# Fitting a minibinder to the N-acetyltransferase GCN5

How can a small helical protein cover a surface where aromatic rings lie among charged side chains? Burying the rings is usually favorable, but burying a charge strips away its water and calls for a partner in return. This site on a Bacteroidota N-acetyltransferase GCN5 poses both problems to a 79-residue minibinder. All structures and outcomes here are model predictions, so experiments might show something different.

Target sequence: MITTKRLTLRPIELKDSKDVYSYRSDAETNKYQGWSPKSINEIEEFISKNPKEFNKPTTWFQFVISENDSQTIIGDVGIHFIDKDQCELGITLAKNNHGKGFATESLKGVIDYLFNSLHKHRIITSIDPRNVASIKLVEALGLRKEAHFKKSLFFKGEWVDDIIYATLKKEWK

Starting binder: MPMTDEEYERKKAEMLRSPEFRAFFAAYGPDGLRAALFFGGREAYRRLQELFLRTFEPEDLDEAARLLDRLIQDLIAAA

Predicted structure:
């Protein structure tokens, strides 16, 4: 469990399926994602396979983000534990929760936890450069652009670019 | 000229036995494909599509999209 001023991040649970389906099935929200769930059952199947063990190398662990005042699920954060020392992050927010600083607050809380409590060395994100909102988010957090791969990914019927942003524990404040 | 079901299954089996797929599975674990799809884990997705394109050799972008979608659905169902 990770707590910020306005938000609580906790492991995703089956009871979250309806809420997660609601925003993940939205076409605009999933535009840059590889999966567009067709039913709540698909979300339930995904949730049932969330790892039982946290921080295990090679695993992918999903949190939901809830607003403290309302207990409303506003999105989710995924953590890929690449190895003992490195993680990849991704975040999805429901559209009606954009523009309130929630994504920044969520990722700052997660990155603080990964560096300070789990002693990770390096954290990365991979972003389609057309996803301007995600670019702005990671730059506002102070992540550094490390690479821009031109037309390196065949995604949803087209070749697209891939930009890697990263931060080291030493760089993070 | 659409790939027959027999050709598809043969290509899928070839891909699944390849050293490159074994490396992908070892690196991402049993949930790597699922995480790449749900999470937008673009590196995992990139590695999978490289294996797909090399093995299936689709004739055009429309065929590539249909076959890759079918393959992803099959791999998710098996996981």
């Amino acid at each position: 469990m990770i707590t910020t001023k306005r938000l609580t991040l906790r492991p995703i649970e089956l009871k979250d399926s309806k809420d997660v389906y609601s925003y993940r099935s939205d076409a605009e929200t999933n535009k840059y994602q590889g999966w567009s769930p067709k039913s709540i059952n698909e979300i339930e199947e995904f949730i049932s396979k969330n790892p039982k063990e946290f921080n295990k190398p090679t695993t992918w662990f999903q949190f939901v983000i809830s607003e403290n005042d309302s207990q409303t699920i506003i999105g989710d954060v995924g953590i890929h534990f690449i190895d003992k020392d490195q993680c990849e992050l991704g975040i999805t927010l429901a559209k009606n929760n954009h523009g309130k600083g929630f994504a920044t607050e969520s990722l700052k809380g997660v990155i603080d936890y990964l560096f300070n409590s789990l002693h990770k060395h390096r954290i990365i994100t991979s972003i389609d450069p057309r996803n301007v909102a995600s670019i702005k988010l990671v730059e506002a957090l102070g992540l550094r652009k490390e690479a821009h791969f031109k037309k390196s990914l065949f995604f949803k019927g087209e070749w697209v670019d891939d930009i890697i942003y990263a931060t080291l524990k030493k760089e993070w404040k | 000229m659409p790939m027959t079901d027999e050709e598809y299954e043969r290509k899928k089996a070839e891909m699944l036995r390849s050293p490159e797929f074994r490396a992908f599975f070892a690196a991402y674990g049993p949930d790597g494909l699922r995480a790449a799809l749900f999470f937008g884990g673009r590196e995992a997705y990139r590695r999978l599509q490289e294996l797909f394109l090399r093995t299936f050799e689709p004739e055009d972008l429309d065929e590539a999209a249909r076959l890759l979608d079918r393959l992803i659905q099959d791999l998710i169902a098996a996981a």

Binder helix 3 initially lies against the target's W35, F46 and W60, while helices 4 and 5 meet the target strands carrying L153, F154 and W159. Each mutant is made from the best design so far and compared with it.

## Helix 4 and its neighbors

Q: What does Q49T do in binder helix 4?

A: It gives a better predicted binder and is kept. Glutamine rests against target L153 and F154 and hydrogen-bonds to the latter's backbone, whereas threonine only grazes them. Elsewhere, binder L53 reaches target F154, binder Y45 meets target G34, and binder R34 hydrogen-bonds to the target K49 backbone. The shorter side chain may let its neighbors settle closer.

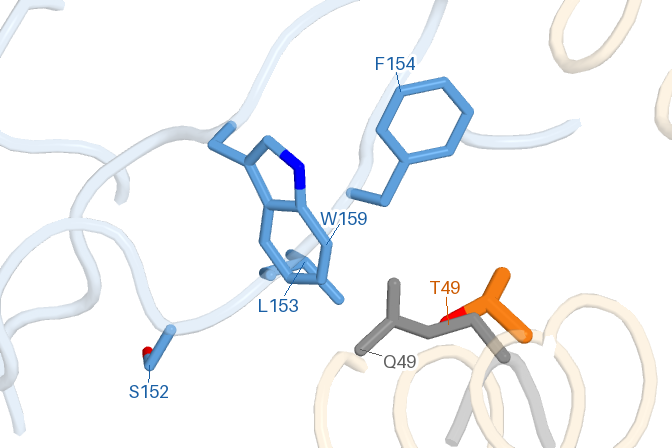
Q49T beside target L153, F154 and W159, with the old side chain gray, the new one orange and target residues blue. Here and below, any dashes link polar atoms that lie close in one sampled model; the discussion ignores those that don't recur across predictions.

Q: How does L51I, in the same helix, fare?

A: Predicted binding is about the same, so leucine stays. Neither side chain keeps a contact with the target, which probably explains why moving the branch matters little.

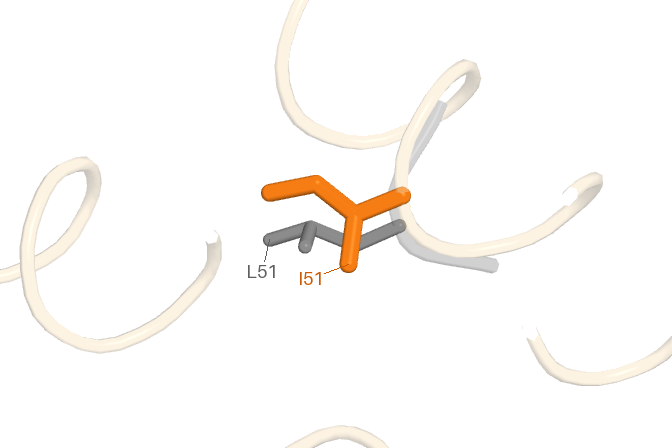
L51I, with no target residue near enough to draw.

Q: What happens with L37Y/R42Q, spanning helices 3 and 4?

A: This mutant is a far poorer predicted binder and is dropped. Binder L37 only brushes target G34 and W35, but binder R42 forms a salt bridge with target D162 and hydrogen bonds with target S126 and the D161 backbone. The mutant cannot be placed reliably, so its contacts are unknown. Either lost charge or tyrosine's bulk could be responsible.

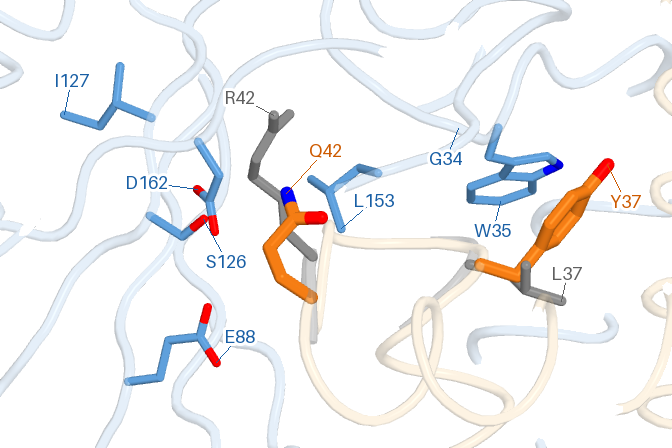
L37Y/R42Q among target G34, W35, S126 and D162.

## Helices 4 and 5 along the target's strands

Q: What follows from L68Q in helix 5?

A: It is neither a better nor a poorer predicted binder, and leucine remains. Both side chains lie against target F154, and glutamine adds a hydrogen bond to its backbone. That bond may only repay the cost of taking an amide out of water.

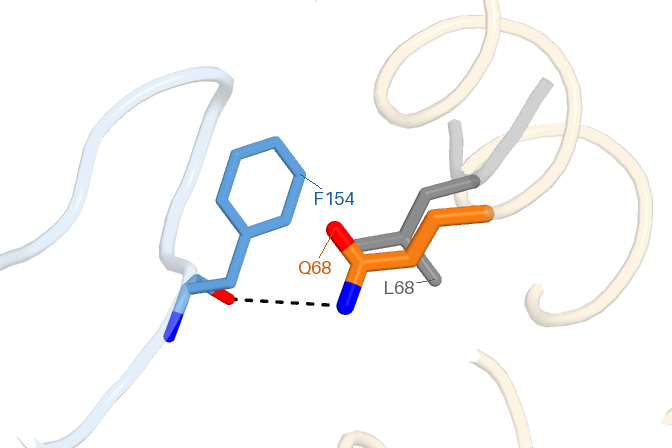
L68Q next to target F154.

Q: What about E43R/L61N, one mutation in each of these helices?

A: The pair makes a better predicted binder, and both are carried forward. Binder E43 has no lasting target contact, whereas arginine reaches target E88 and I124. Binder position 61 touches target F154 either way. A positive charge near acidic E88 is a plausible benefit, but this mutant cannot separate the two mutations.

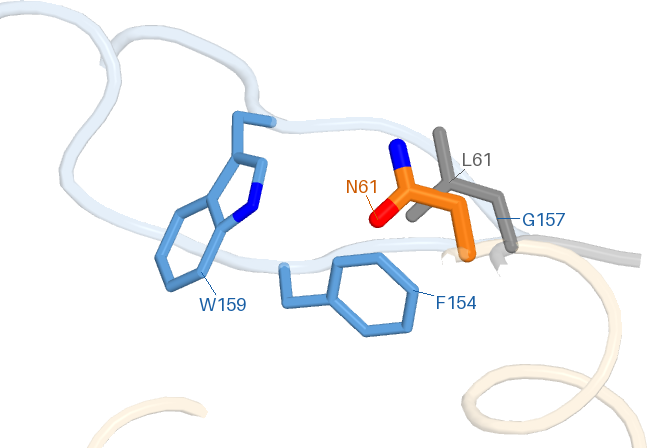
L61N with target F154, G157 and W159.

Q: How does Y45M/A64R, again in helices 4 and 5, compare?

A: A better predicted binder results, and both mutations stay. Tyrosine leans on target L153 and F155, while methionine only skims L153 and F154. Arginine retains alanine's contact with target F154 and extends to W159, perhaps because its long chain and flat, charged tip suit aromatic rings. Binder R42 also gains a salt bridge to target D128 and loses a hydrogen bond to S126. Neither mutation can be credited alone.

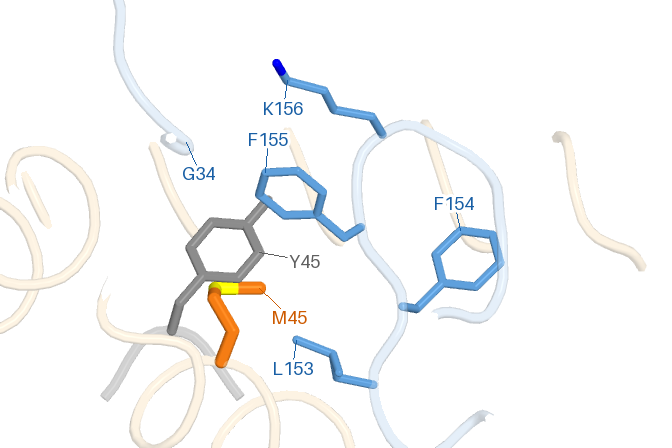
Y45M near target G34, L153, F154 and F155.

Q: What is the effect of L53D in helix 4?

A: Predicted binding hardly moves, so leucine is retained. Aspartate touches target W159 just as leucine does, suggesting that this contact does not demand a hydrophobic side chain.

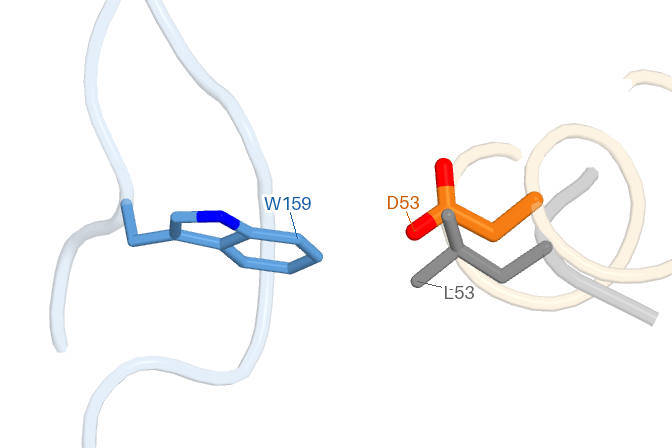
L53D beside target W159.

## The aromatic patch and the acidic residues

Q: What does F39R/R64Q do in helices 3 and 5?

A: It yields a far poorer predicted binder and is discarded. Binder F39 nestles among target F46, W60, Q62 and G78. Arginine there hydrogen-bonds to Q62 but loses F46, and burying its charge may be costly. Meanwhile, binder Q64 keeps target F154 but loses W159, and binder T49 loses the contacts it has by now formed with target L153 and F154. Either mutation could contribute.

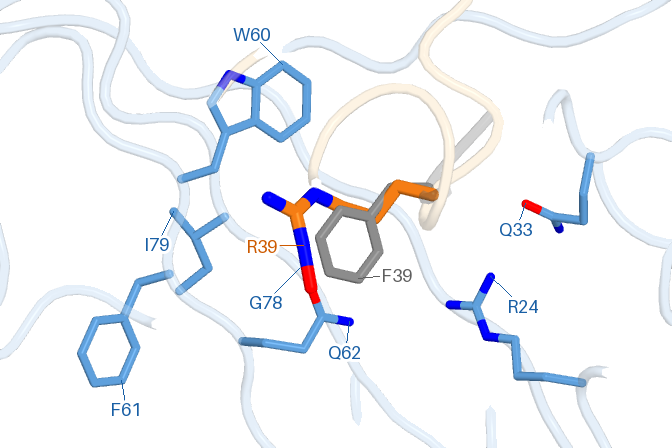
F39R among target R24, W60, Q62 and G78.

Q: How does A27T/R43Y, in helices 2 and 4, turn out?

A: The result is a much poorer predicted binder, and neither mutation is kept. Threonine rests on target T58, which alanine scarcely reaches. Binder R43 now has a salt bridge to target E88 and lies along I124 and I164; tyrosine exchanges all three for target H80 and I82. Losing the charge pair is a likely cause, though threonine may share the blame.

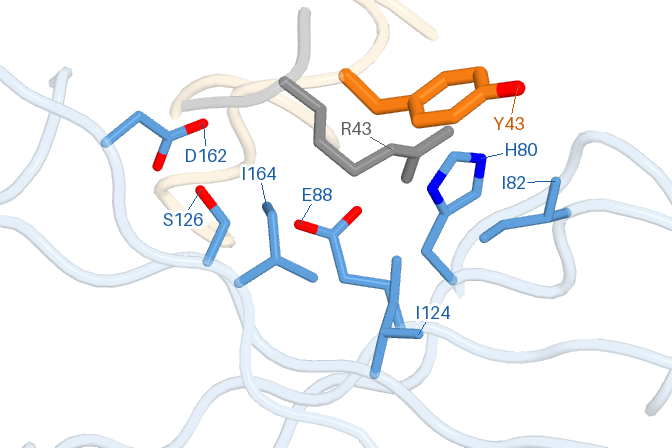
R43Y with target H80, I82, E88, I124 and I164.

Q: And L37I/R43M, in helices 3 and 4?

A: This too is a far poorer predicted binder and is set aside. Methionine touches target E88 and I124 but cannot form a salt bridge. Isoleucine makes only glancing contact with target G34 and W35, losing leucine's backbone hydrogen bond to G34. Both losses may matter.

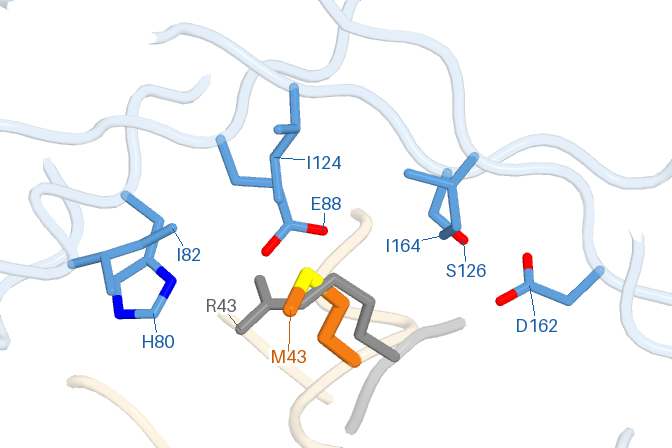
R43M near target E88, I124 and I164.

Q: What happens with R43K alone?

A: Lysine makes a poorer predicted binder, so arginine stays. Although still positive, it keeps only target I124, losing I164 and the E88 salt bridge. Binder F39 also parts from target W60. Charge alone seems insufficient: arginine's longer reach and broader tip may be what span this site.

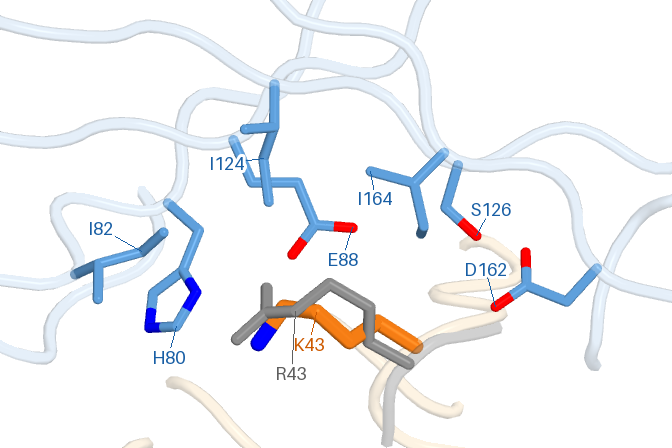
R43K alongside target E88, I124 and I164.

Q: What does F38N change in helix 3?

A: The mutant is a poorer predicted binder and is not adopted. Phenylalanine contacts target R24, W35, I43 and F46, and its backbone hydrogen-bonds to R24. Asparagine keeps only W35, adding a backbone hydrogen bond there. A small amide probably leaves this largely hydrophobic space underfilled.

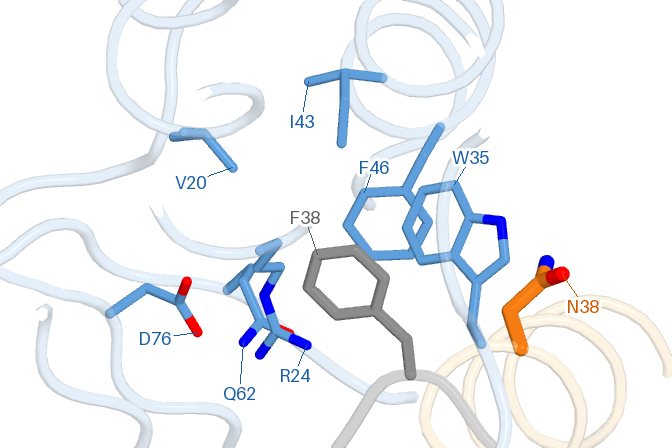
F38N among target R24, W35, I43 and F46.

Q: How does R42M/R46K fare in helix 4?

A: It is a far poorer predicted binder, so both arginines remain. Methionine preserves much of the packing at binder position 42 but loses the salt bridge to target D128 and hydrogen bonds to target Y32 and S126. Lysine keeps target S152 but gives up F149 and the D162 salt bridge. Leaving these acids unpaired may explain the drop, though each mutation's share is unknown.

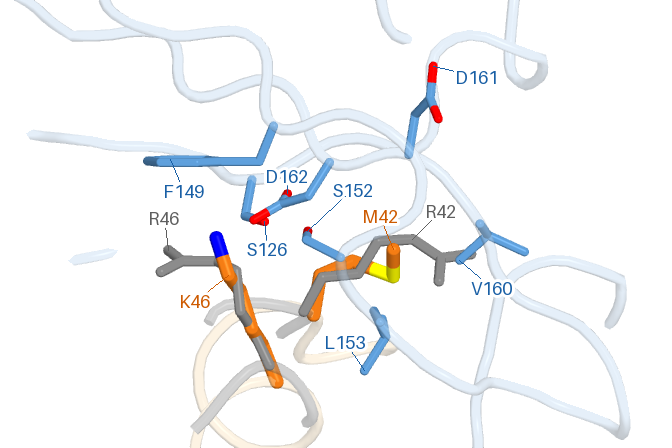
R42M/R46K with target S126, F149, S152, L153 and D162.

## Helix 2, the loops and helix 5

Q: What comes of Y28E in helix 2?

A: The mutant is a comparable predicted binder, and tyrosine stays. Its ring lies against target H80, which glutamate hardly reaches, so that contact appears to contribute little.

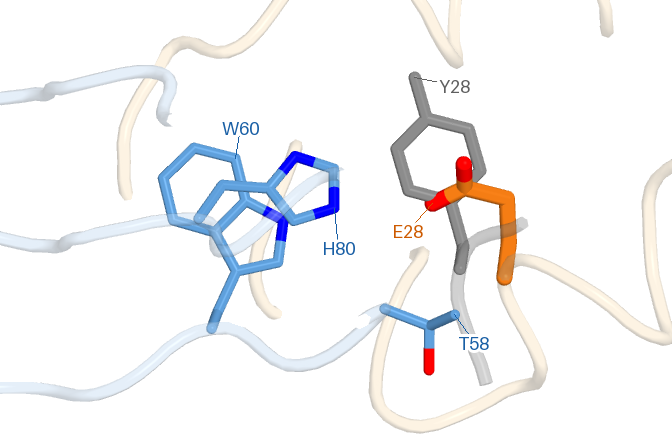
Y28E near target T58, W60 and H80.

Q: What about G41P/N61L, in the loop before helix 4 and in helix 5?

A: Together they give a much poorer predicted binder and are rejected. Glycine lightly touches target E88 and S126, whereas proline meets target W60. Binder position 61 returns to its original leucine and still contacts target F154. Proline may distort a turn that needs glycine's flexibility, but the reversion could also cost something.

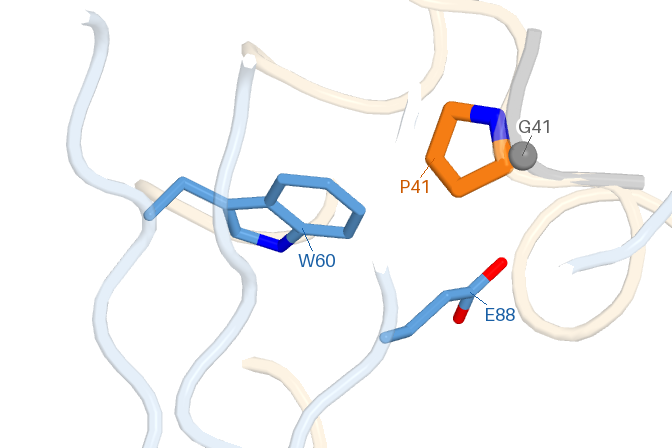
G41P with target W60 and E88.

Q: What does A78G do in the binder's C-terminal loop?

A: It produces a better predicted binder and is kept. Neither residue holds a contact with the target, so contacts do not explain the gain.

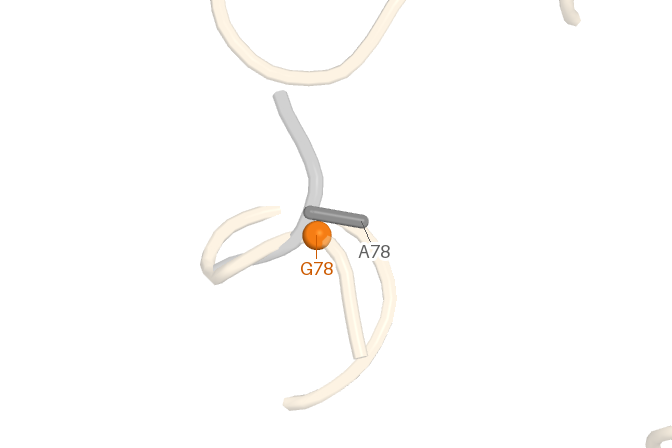
A78G, with no target residue within drawing distance.

## The whole interface

The best design overall carries E43R/Y45M/Q49T/L61N/A64R/A78G. It is a far better predicted binder than the start, with a confidently modelled interface.

Final binder: MPMTDEEYERKKAEMLRSPEFRAFFAAYGPDGLRAALFFGGRRAMRRLTELFLRTFEPEDNDERARLLDRLIQDLIAGA

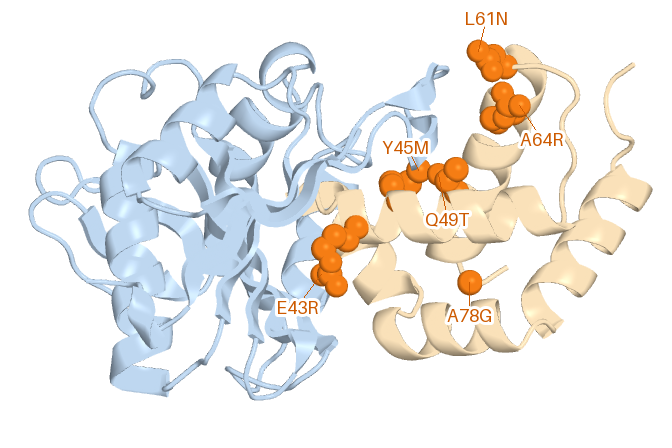
The final complex, with the target pale blue, the binder pale orange and side chains that differ from the start as orange spheres.

The predictions favor large hydrophobic side chains against the target's W35, F46 and W60, supplied by binder F38 and F39, with the clearest evidence for F38. Next to them, the backbone of binder L37 hydrogen-bonds to target G34 and W35.

They also favor arginines at binder positions 42, 43 and 46, paired with target D128, E88 and D162 respectively. Only position 43 is tested alone, and there even lysine falls short. Around target L153, F154 and W159, compact threonine is preferred to glutamine at binder position 49, while binder M45, N61 and R64 are supported only as members of pairs.

Binder positions 28, 51, 53 and 68 tolerate the substitutions tried, and glycine is favored at 78. The predictions argue against a small polar residue at 38 or replacing arginine at 43. Less directly, they discourage a charge at 39, a neutral residue at 42 and proline at 41.